Tuning a minibinder against an NTF2 family protein

The starting design is a 70-residue helical minibinder that lays its second helix across a largely hydrophobic surface of its target, a nuclear transport factor 2 family protein from Myxococcota. All structures and outcomes here are computed, and none is measured.

Target: MRSYLPSVLALALGLSVLSGCSKTFIPNTDVEDTSDNRRIVKFCEEYRHAVEEKNVGKILGLVSPRYFEDGGNTKDDDDIDYEGLKQFLTGNFAKTEGIRYEIRYRRVTVTPSSRVYIDYTFSASWRIPGVKAEEWKHAVADNRLELVPDGESYKIVAGL

Starting binder: SLEEELEKKKEESSFFGKIFIEINYSIMQQILEARKEGNKEKAKELEKIFLAGMPNSPFMKMFKKYLEEQ

The predicted pose of the binder on its target:
Amino acid sequence: MRSYLPSVLALALGLSVLSGCSKTFIPNTDVEDTSDNRRIVKFCEEYRHAVEEKNVGKILGLVSPRYFEDGGNTKDDDDIDYEGLKQFLTGNFAKTEGIRYEIRYRRVTVTPSSRVYIDYTFSASWRIPGVKAEEWKHAVADNRLELVPDGESYKIVAGL
Amino acid sequence: SLEEELEKKKEESSFFGKIFIEINYSIMQQILEARKEGNKEKAKELEKIFLAGMPNSPFMKMFKKYLEEQ
């Protein structure tokens, strides 16, 4: 009767693997395909497009007033307020002729307080005015964006 | 060194901090290259771009100091 124990263990391990491999992902992401996650990724795509457009007004429109309350947000050297973020983006966007901003979404986590963490890898490319037009510069890194619910959408509270 | 300080700041930063450090470092290096080549017109053009916007921010002070010391 206990001679089947190895077979049961193998089935249990096989079921664990199959269960892990059976998850459905949002296309071109490592994020589980749920309606909540689709809304979150859709919001992040609005942000990503606003960055590629170098549209400071659109980016700021996606930012929560809470972004500036604790200084745990976009950090360069100092805590930043709304006007400081506007100036920071405006001044630095003027230094490029184009930005490409590609994102691979890795994980979405929703906390008990409804804060959303988006862990992602980005690939950014840009050109510098006054340099050869065909010379693009590149960077690849990981980042975390943090959101809070705002009606049926979201606002960014950290990670810019 | 400048590179070590920049790498530490990039690690502490989110997307915009990381990318703007790279952009400003890249422009600074091209200014230095243009100066080394004797291309004063290119260097002047790049310096104008480099100083646009917020030239006195703490972020930009580090680059400006290094560039002046070269």

Near the start of helix 2, the binder's F15, F16 and F20 sit among the target's V51, F88, L89, F93, Y101 and F122. Further along, binder I19, E22 and I23 gather around target W126, and binder N24 hydrogen bonds to target N92 and K95. Each mutant is built on the running best, initially this design, and compared with it.

Q: Does F15→I make a stronger binder, a weaker one, or no change?

A: A weaker one, by prediction. In helix 2, isoleucine keeps the phenylalanine's contacts with target Y101, F122 and A124 but loses V51, and the pose shifts. The shorter, branched side chain probably fills this aromatic pocket less well.

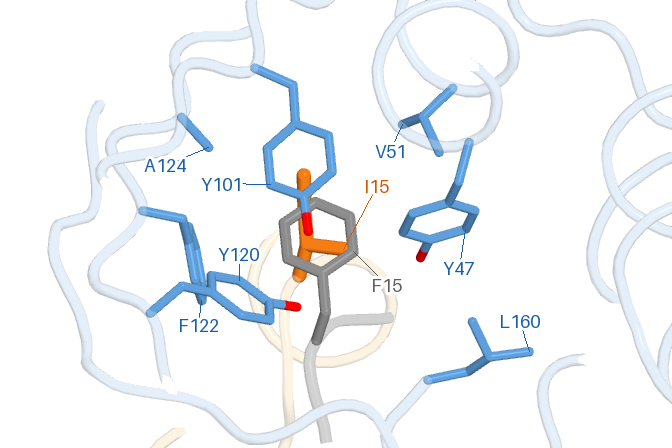
F15→I beside target V51, Y101, F122 and A124, with the old side chain gray, the new one orange and target residues blue. Here and below, any dashes link polar atoms that lie close in one sampled model; some don't hold up in repeat predictions, and the text doesn't count them.

Q: How would you characterise binding after S13→W and F50→D?

A: Predicted binding is greatly impaired. Loop residue S13 only grazes target K75 and D76, and tryptophan finds no steady partner. In helix 3, aspartate keeps F50's backbone hydrogen bond to target K95. The contacts don't explain so large a drop.

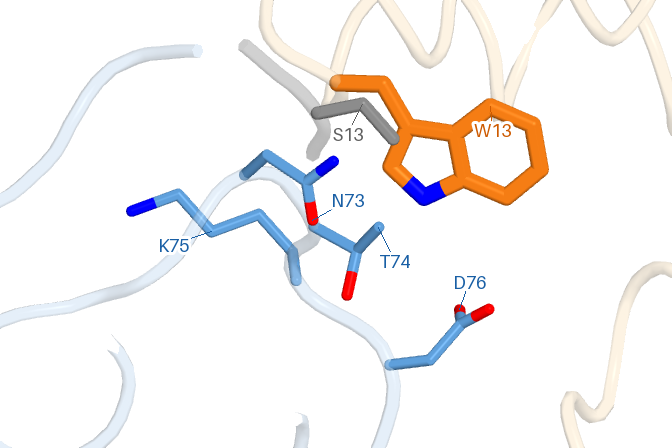
S13→W near target K75 and D76.

Q: Could you tell me whether K18→L with F59→L improves affinity?

A: No, predicted affinity is steady. Leucine at 18, in helix 2, keeps target F122 but loses A141, while leucine at 59, in helix 4, lets go of target D76. Both lost contacts look dispensable.

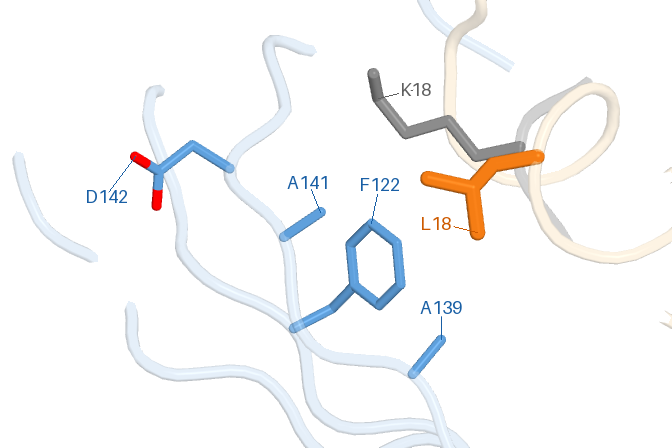
K18→L near target F122 and A141.

Q: Stronger, weaker or no change: where does P58→L belong?

A: No change is predicted. The helix 4 proline brushes target D77 and D78, whereas leucine rests against D76, which binder F59 releases. An acidic loop presumably offers a greasy side chain little reward.

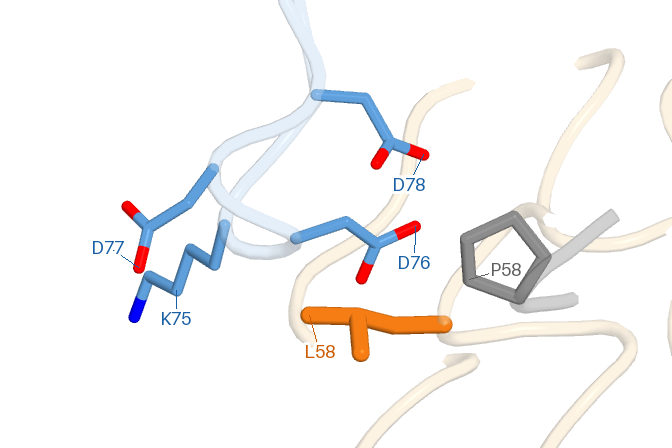
P58→L beside target D76, D77 and D78.

Q: What is the binding outcome of F50→S with A52→L?

A: Modelled binding is essentially unchanged. Position 50 loses its backbone hydrogen bond to target K95, and loop position 52 loses its faint touch on target G91 and K95. The pose shifts, giving binder F15 and F16 new hydrophobic partners that may compensate.

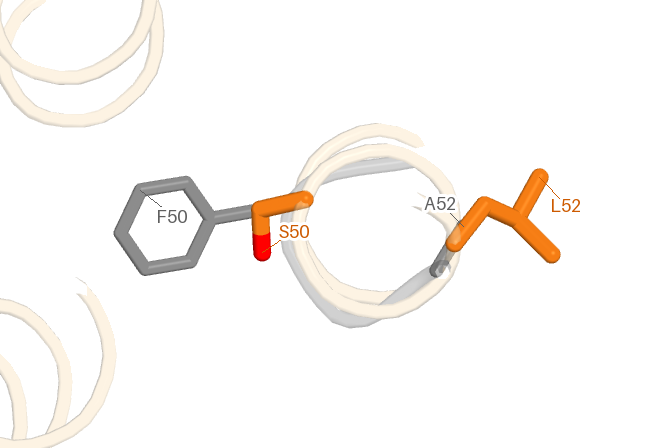
A52→L and F50→S, with the old binder laid onto the new pose and no target residue close enough to draw.

Q: Does K18→N improve affinity?

A: No, computed affinity holds level. Asparagine gives up the lysine's contacts with target F122 and A141, another sign that position 18 contributes little.

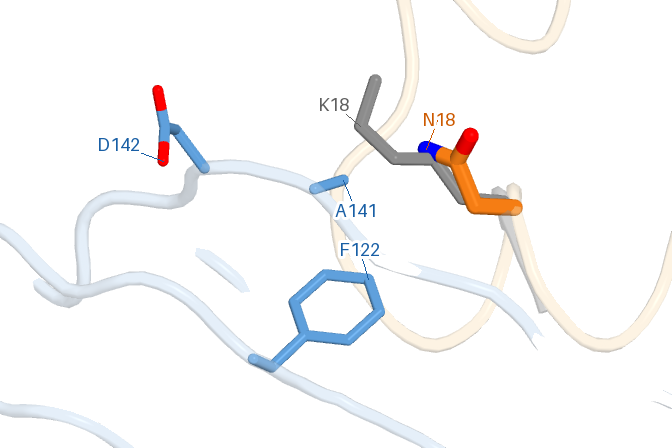
K18→N near target F122 and A141.

Q: Is the mutant with F15→M and I27→Y stronger, weaker or unchanged?

A: It is predicted to be weaker. Methionine keeps target Y101 and F122 and adds Y47 and a backbone hydrogen bond to N143, but loses V51 and A124. Further along helix 2, tyrosine trades target I128 for P129. Losing the ring at 15 may hurt again, though either substitution could be responsible.

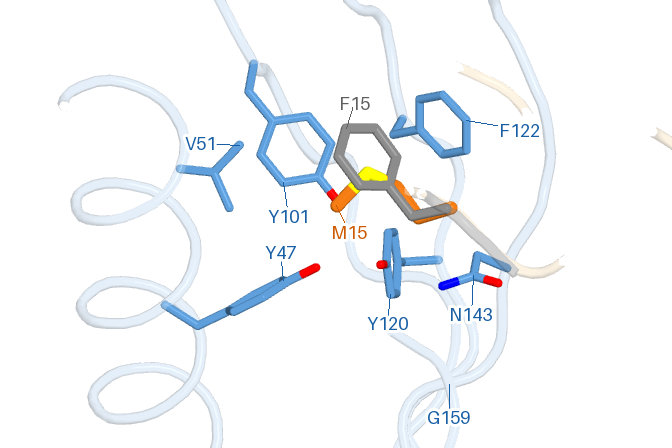
F15→M among target Y47, V51, Y101, F122 and N143.

Q: How does binding respond to I19→V and I27→V?

A: It is about the same in the prediction. V19 stays on target W126 and swaps A124 for F122, while V27 keeps target I128 and loses K95. These helix 2 positions seem to tolerate slightly smaller hydrophobic side chains.

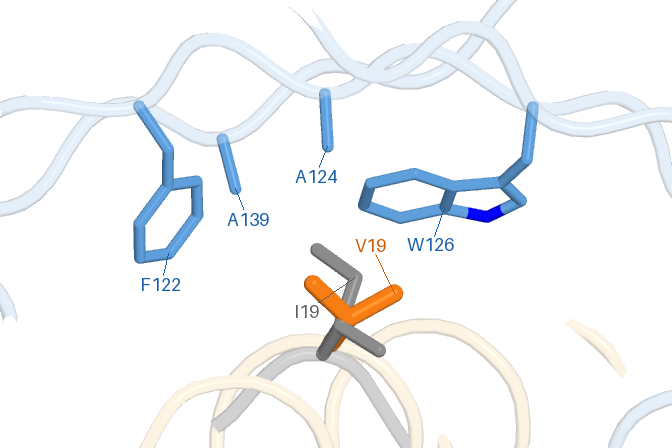
I19→V beside target F122, A124 and W126.

Q: Would you say G17→P improves affinity?

A: No, predicted affinity drops. Glycine only skims target L160, whereas proline presses against it and F88. The pose shifts, and binder F15 loses target V51. Proline lacks a backbone NH and may distort helix 2 beside its aromatic residues.

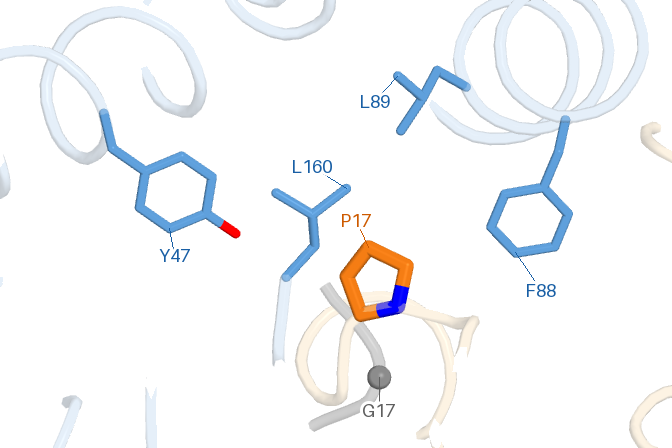
G17→P near target F88 and L160, with the old binder laid onto the new pose.

Q: Which bin suits E22→W: stronger, weaker or no change?

A: Stronger, by prediction, and this mutant becomes the running best. Glutamate in helix 2 touches only target W126, while tryptophan also covers F122 and A139. Replacing a charge with a broad nonpolar surface probably suits this hydrophobic stretch of the target's sheet.

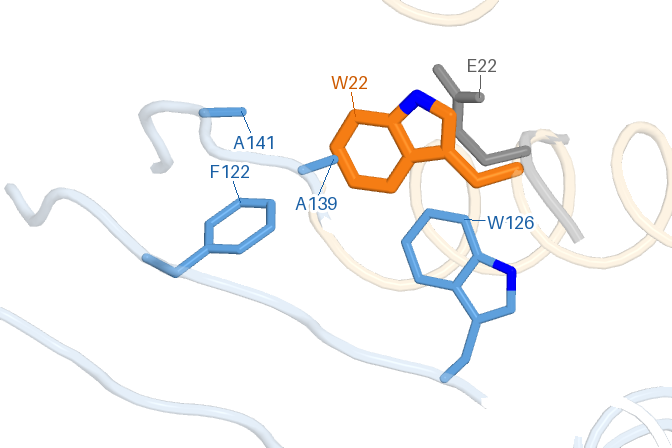
E22→W against target F122, W126 and A139.

Q: What becomes of binding with I19→L and I23→R?

A: The prediction is severely impaired binding. Leucine adds target F88, F93 and T96 to W126, but arginine abandons target T96 and W126 for N92 and K95, and the pose shifts. A positive charge in this hydrophobic stretch of helix 2 is a plausible culprit, though it is not tested alone.

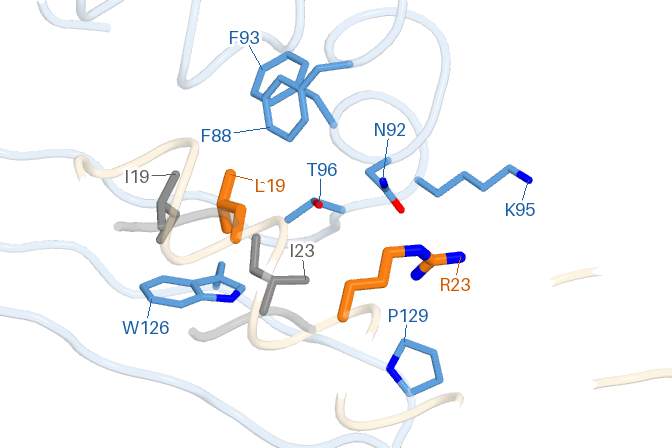
I23→R and I19→L among target F88, N92, F93, K95, T96 and W126.

Q: Can you tell me if G17→Q improves affinity?

A: No, modelled affinity falls. Glutamine gains a hydrogen bond to target D76 where glycine has no steady contact, so the contacts don't explain the loss. Taken with proline, it suggests little tolerance for a side chain here.

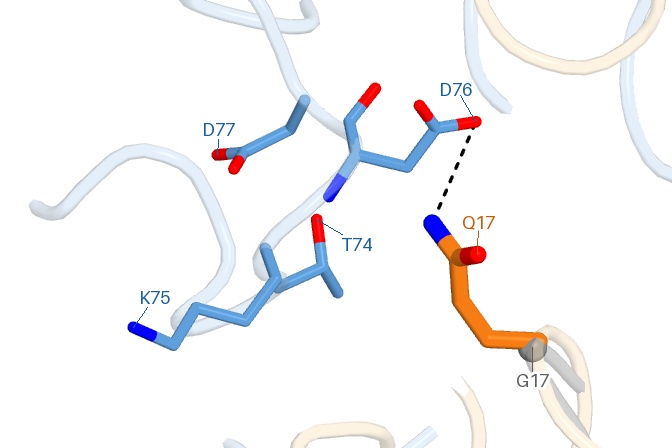
G17→Q beside target D76.

Q: Do F15→W and F16→M give a stronger binder, a weaker one, or no change?

A: A much weaker one is predicted. Tryptophan keeps the pocket contacts and adds hydrogen bonds to target Y47, Y101 and N143. Methionine gains target Y47 but loses V51, I59, F93 and the backbone hydrogen bond with L160. The new bonds may not repay the loss of F16's fit, or tryptophan may itself be too bulky.

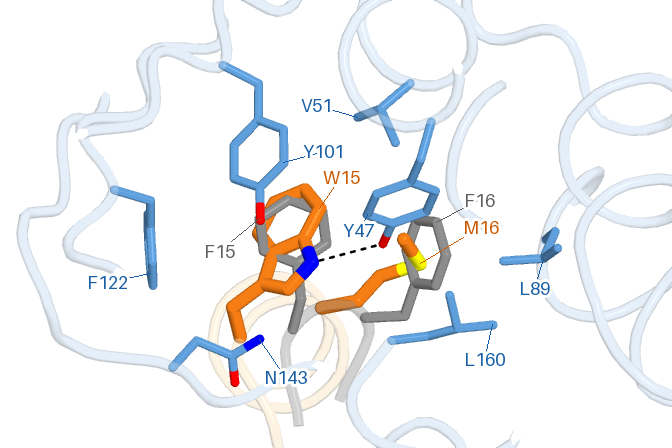
F15→W and F16→M among target Y47, V51, L89, Y101, N143 and L160.

Q: How would you describe binding after I49→A?

A: Computed binding is impaired. Isoleucine reaches from helix 3 to target K95 and P129, and alanine holds neither. Nothing else changes at the interface, so this nonpolar contact probably matters.

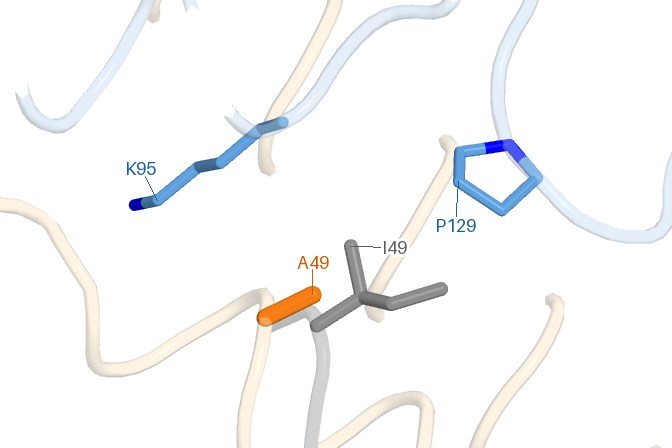
I49→A opposite target K95 and P129.

Q: Does affinity improve with K18→R and N24→M?

A: No, predicted affinity drops sharply. Arginine keeps target F122 and loses A141. Methionine cannot make the asparagine's hydrogen bonds to target N92 and K95, and the pose shifts. Earlier tolerance at 18 points towards N24→M, although the pair is never separated.

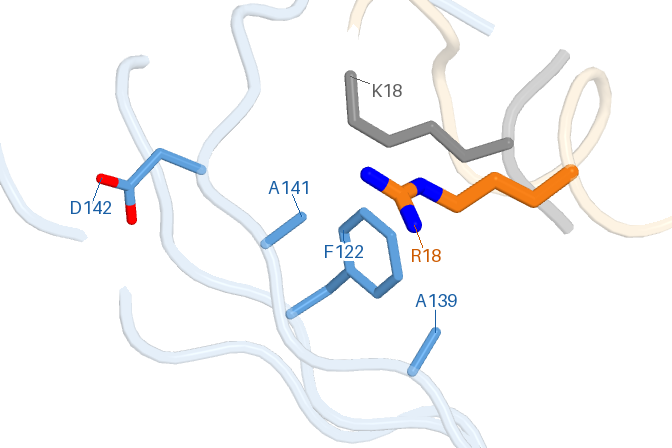
K18→R near target F122 and A141.

Q: Where does Q30→N fall: stronger, weaker or no change?

A: No change is the prediction. Late in helix 2, glutamine leans on target I128, while asparagine hydrogen bonds to target E135 and the backbone of P129. Such exposed bonds may only replace bonds to water. The running best still carries E22→W alone.

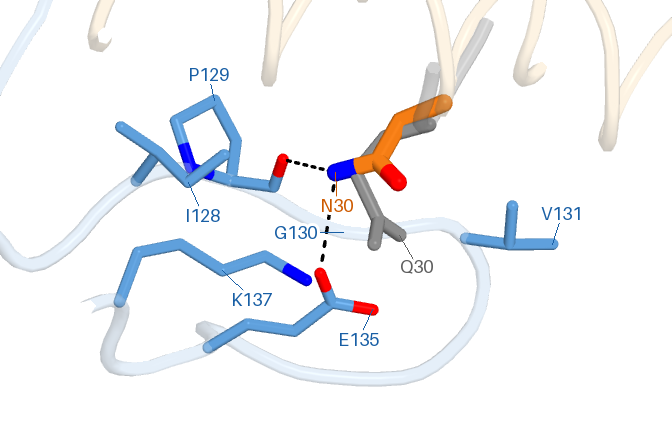
Q30→N near target I128, P129 and E135.

Q: What happens to binding with W22→M and Q30→N?

A: Predicted binding improves, making this the running best. Methionine keeps target W126 and A139 but releases F122. N30 again bonds to target P129 and E135 and now touches G130, while binder I23 and I27 gain target I128 and P129 respectively. Since Q30→N alone is neutral, methionine appears to make the difference, perhaps by letting the helix settle against this loop. Whether it needs N30 is untested.

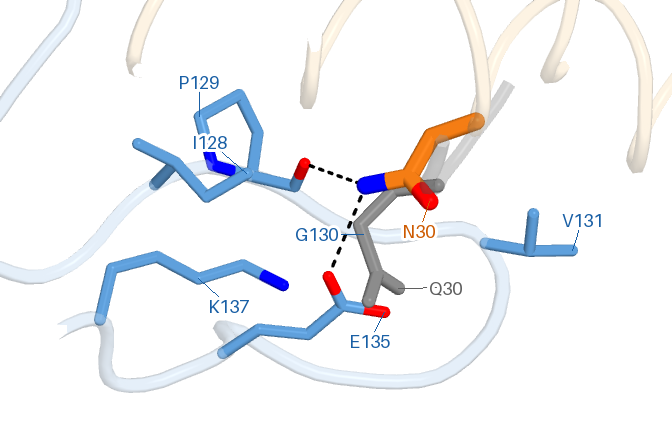
Q30→N beside target P129, G130 and E135.

Q: Could you say whether F16→H with I19→V improves affinity?

A: No, affinity is expected to fall. Histidine adds hydrogen bonds to target Y47 and N92 but loses F93 and the backbone bond with L160, while valine stays on target W126. Binder F15 and F20 also shed hydrophobic contacts. With I19→V tolerated earlier, the polar ring is the likelier cause.

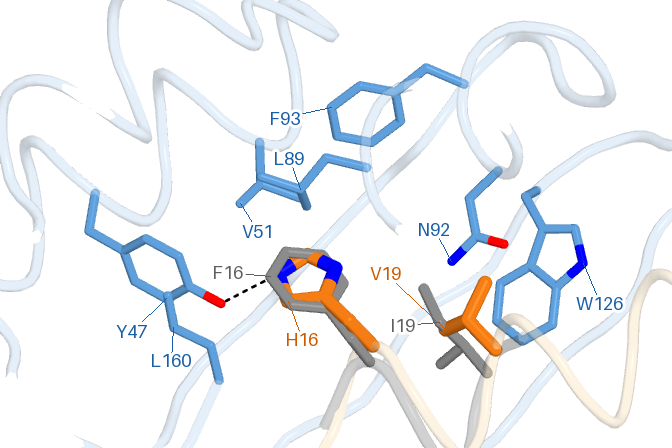
F16→H and I19→V among target Y47, V51, N92, F93, W126 and L160.

Q: Stronger, weaker or no change for F16→H with G17→Q?

A: Weaker, by prediction. Histidine now keeps the backbone bond with target L160 but again loses F93, and glutamine reaches target I80 and F88. Binder F15 and F20 shed the same contacts as before. G17→Q is already unfavorable alone, so histidine's share is uncertain.

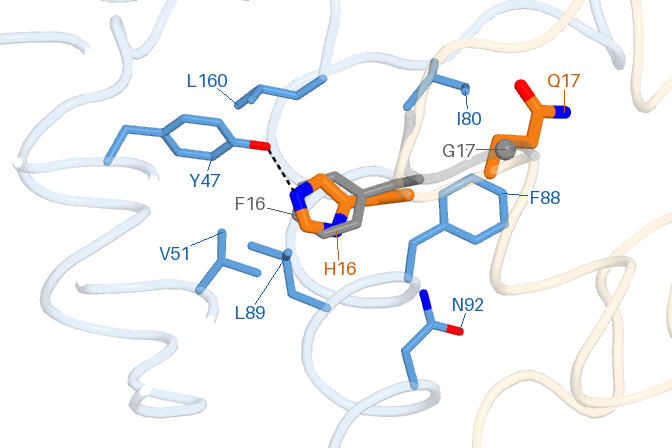
F16→H and G17→Q among target Y47, I80, F88, N92 and L160.

The best design overall carries E22→M, reached by way of tryptophan, and Q30→N. It has a confidently modelled interface and is predicted to bind better than the start.

Final binder: SLEEELEKKKEESSFFGKIFIMINYSIMQNILEARKEGNKEKAKELEKIFLAGMPNSPFMKMFKKYLEEQ

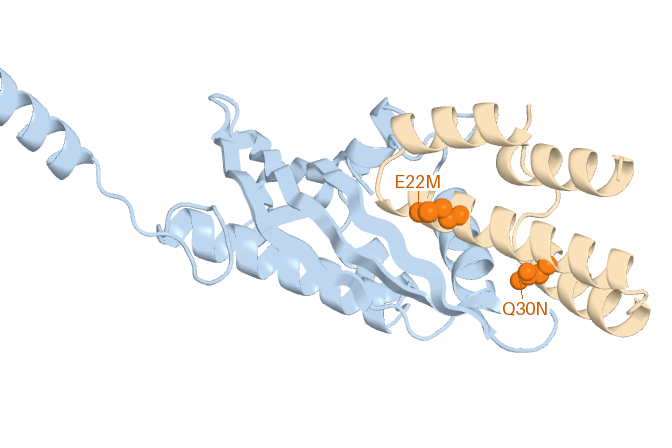
The final complex, with the target pale blue, the binder pale orange and side chains that differ from the start as orange spheres.

The predictions favor keeping the binder's F15, F16 and F20 in the hydrophobic site formed by target V51, F88, L89, F93, Y101 and F122. Every mutant altering 15 or 16 fares worse, while F20 is never substituted. Around target W126, they favor nonpolar side chains at binder 19, 22 and 23, with methionine or tryptophan preferred to glutamate at 22. They also favor I49 against target K95 and P129 and, less certainly, N24 bonding to target N92 and K95. Binder N30 suits the target's P129 loop in the company of M22, and positions 18, 58 and 59 look forgiving.

The changes to avoid, on these predictions, are replacing the binder's G17, trimming I49 to alanine, pairing W13 with D50, and probably putting a charge at 23. Extra hydrogen bonds do not appear to make up for disturbed hydrophobic packing.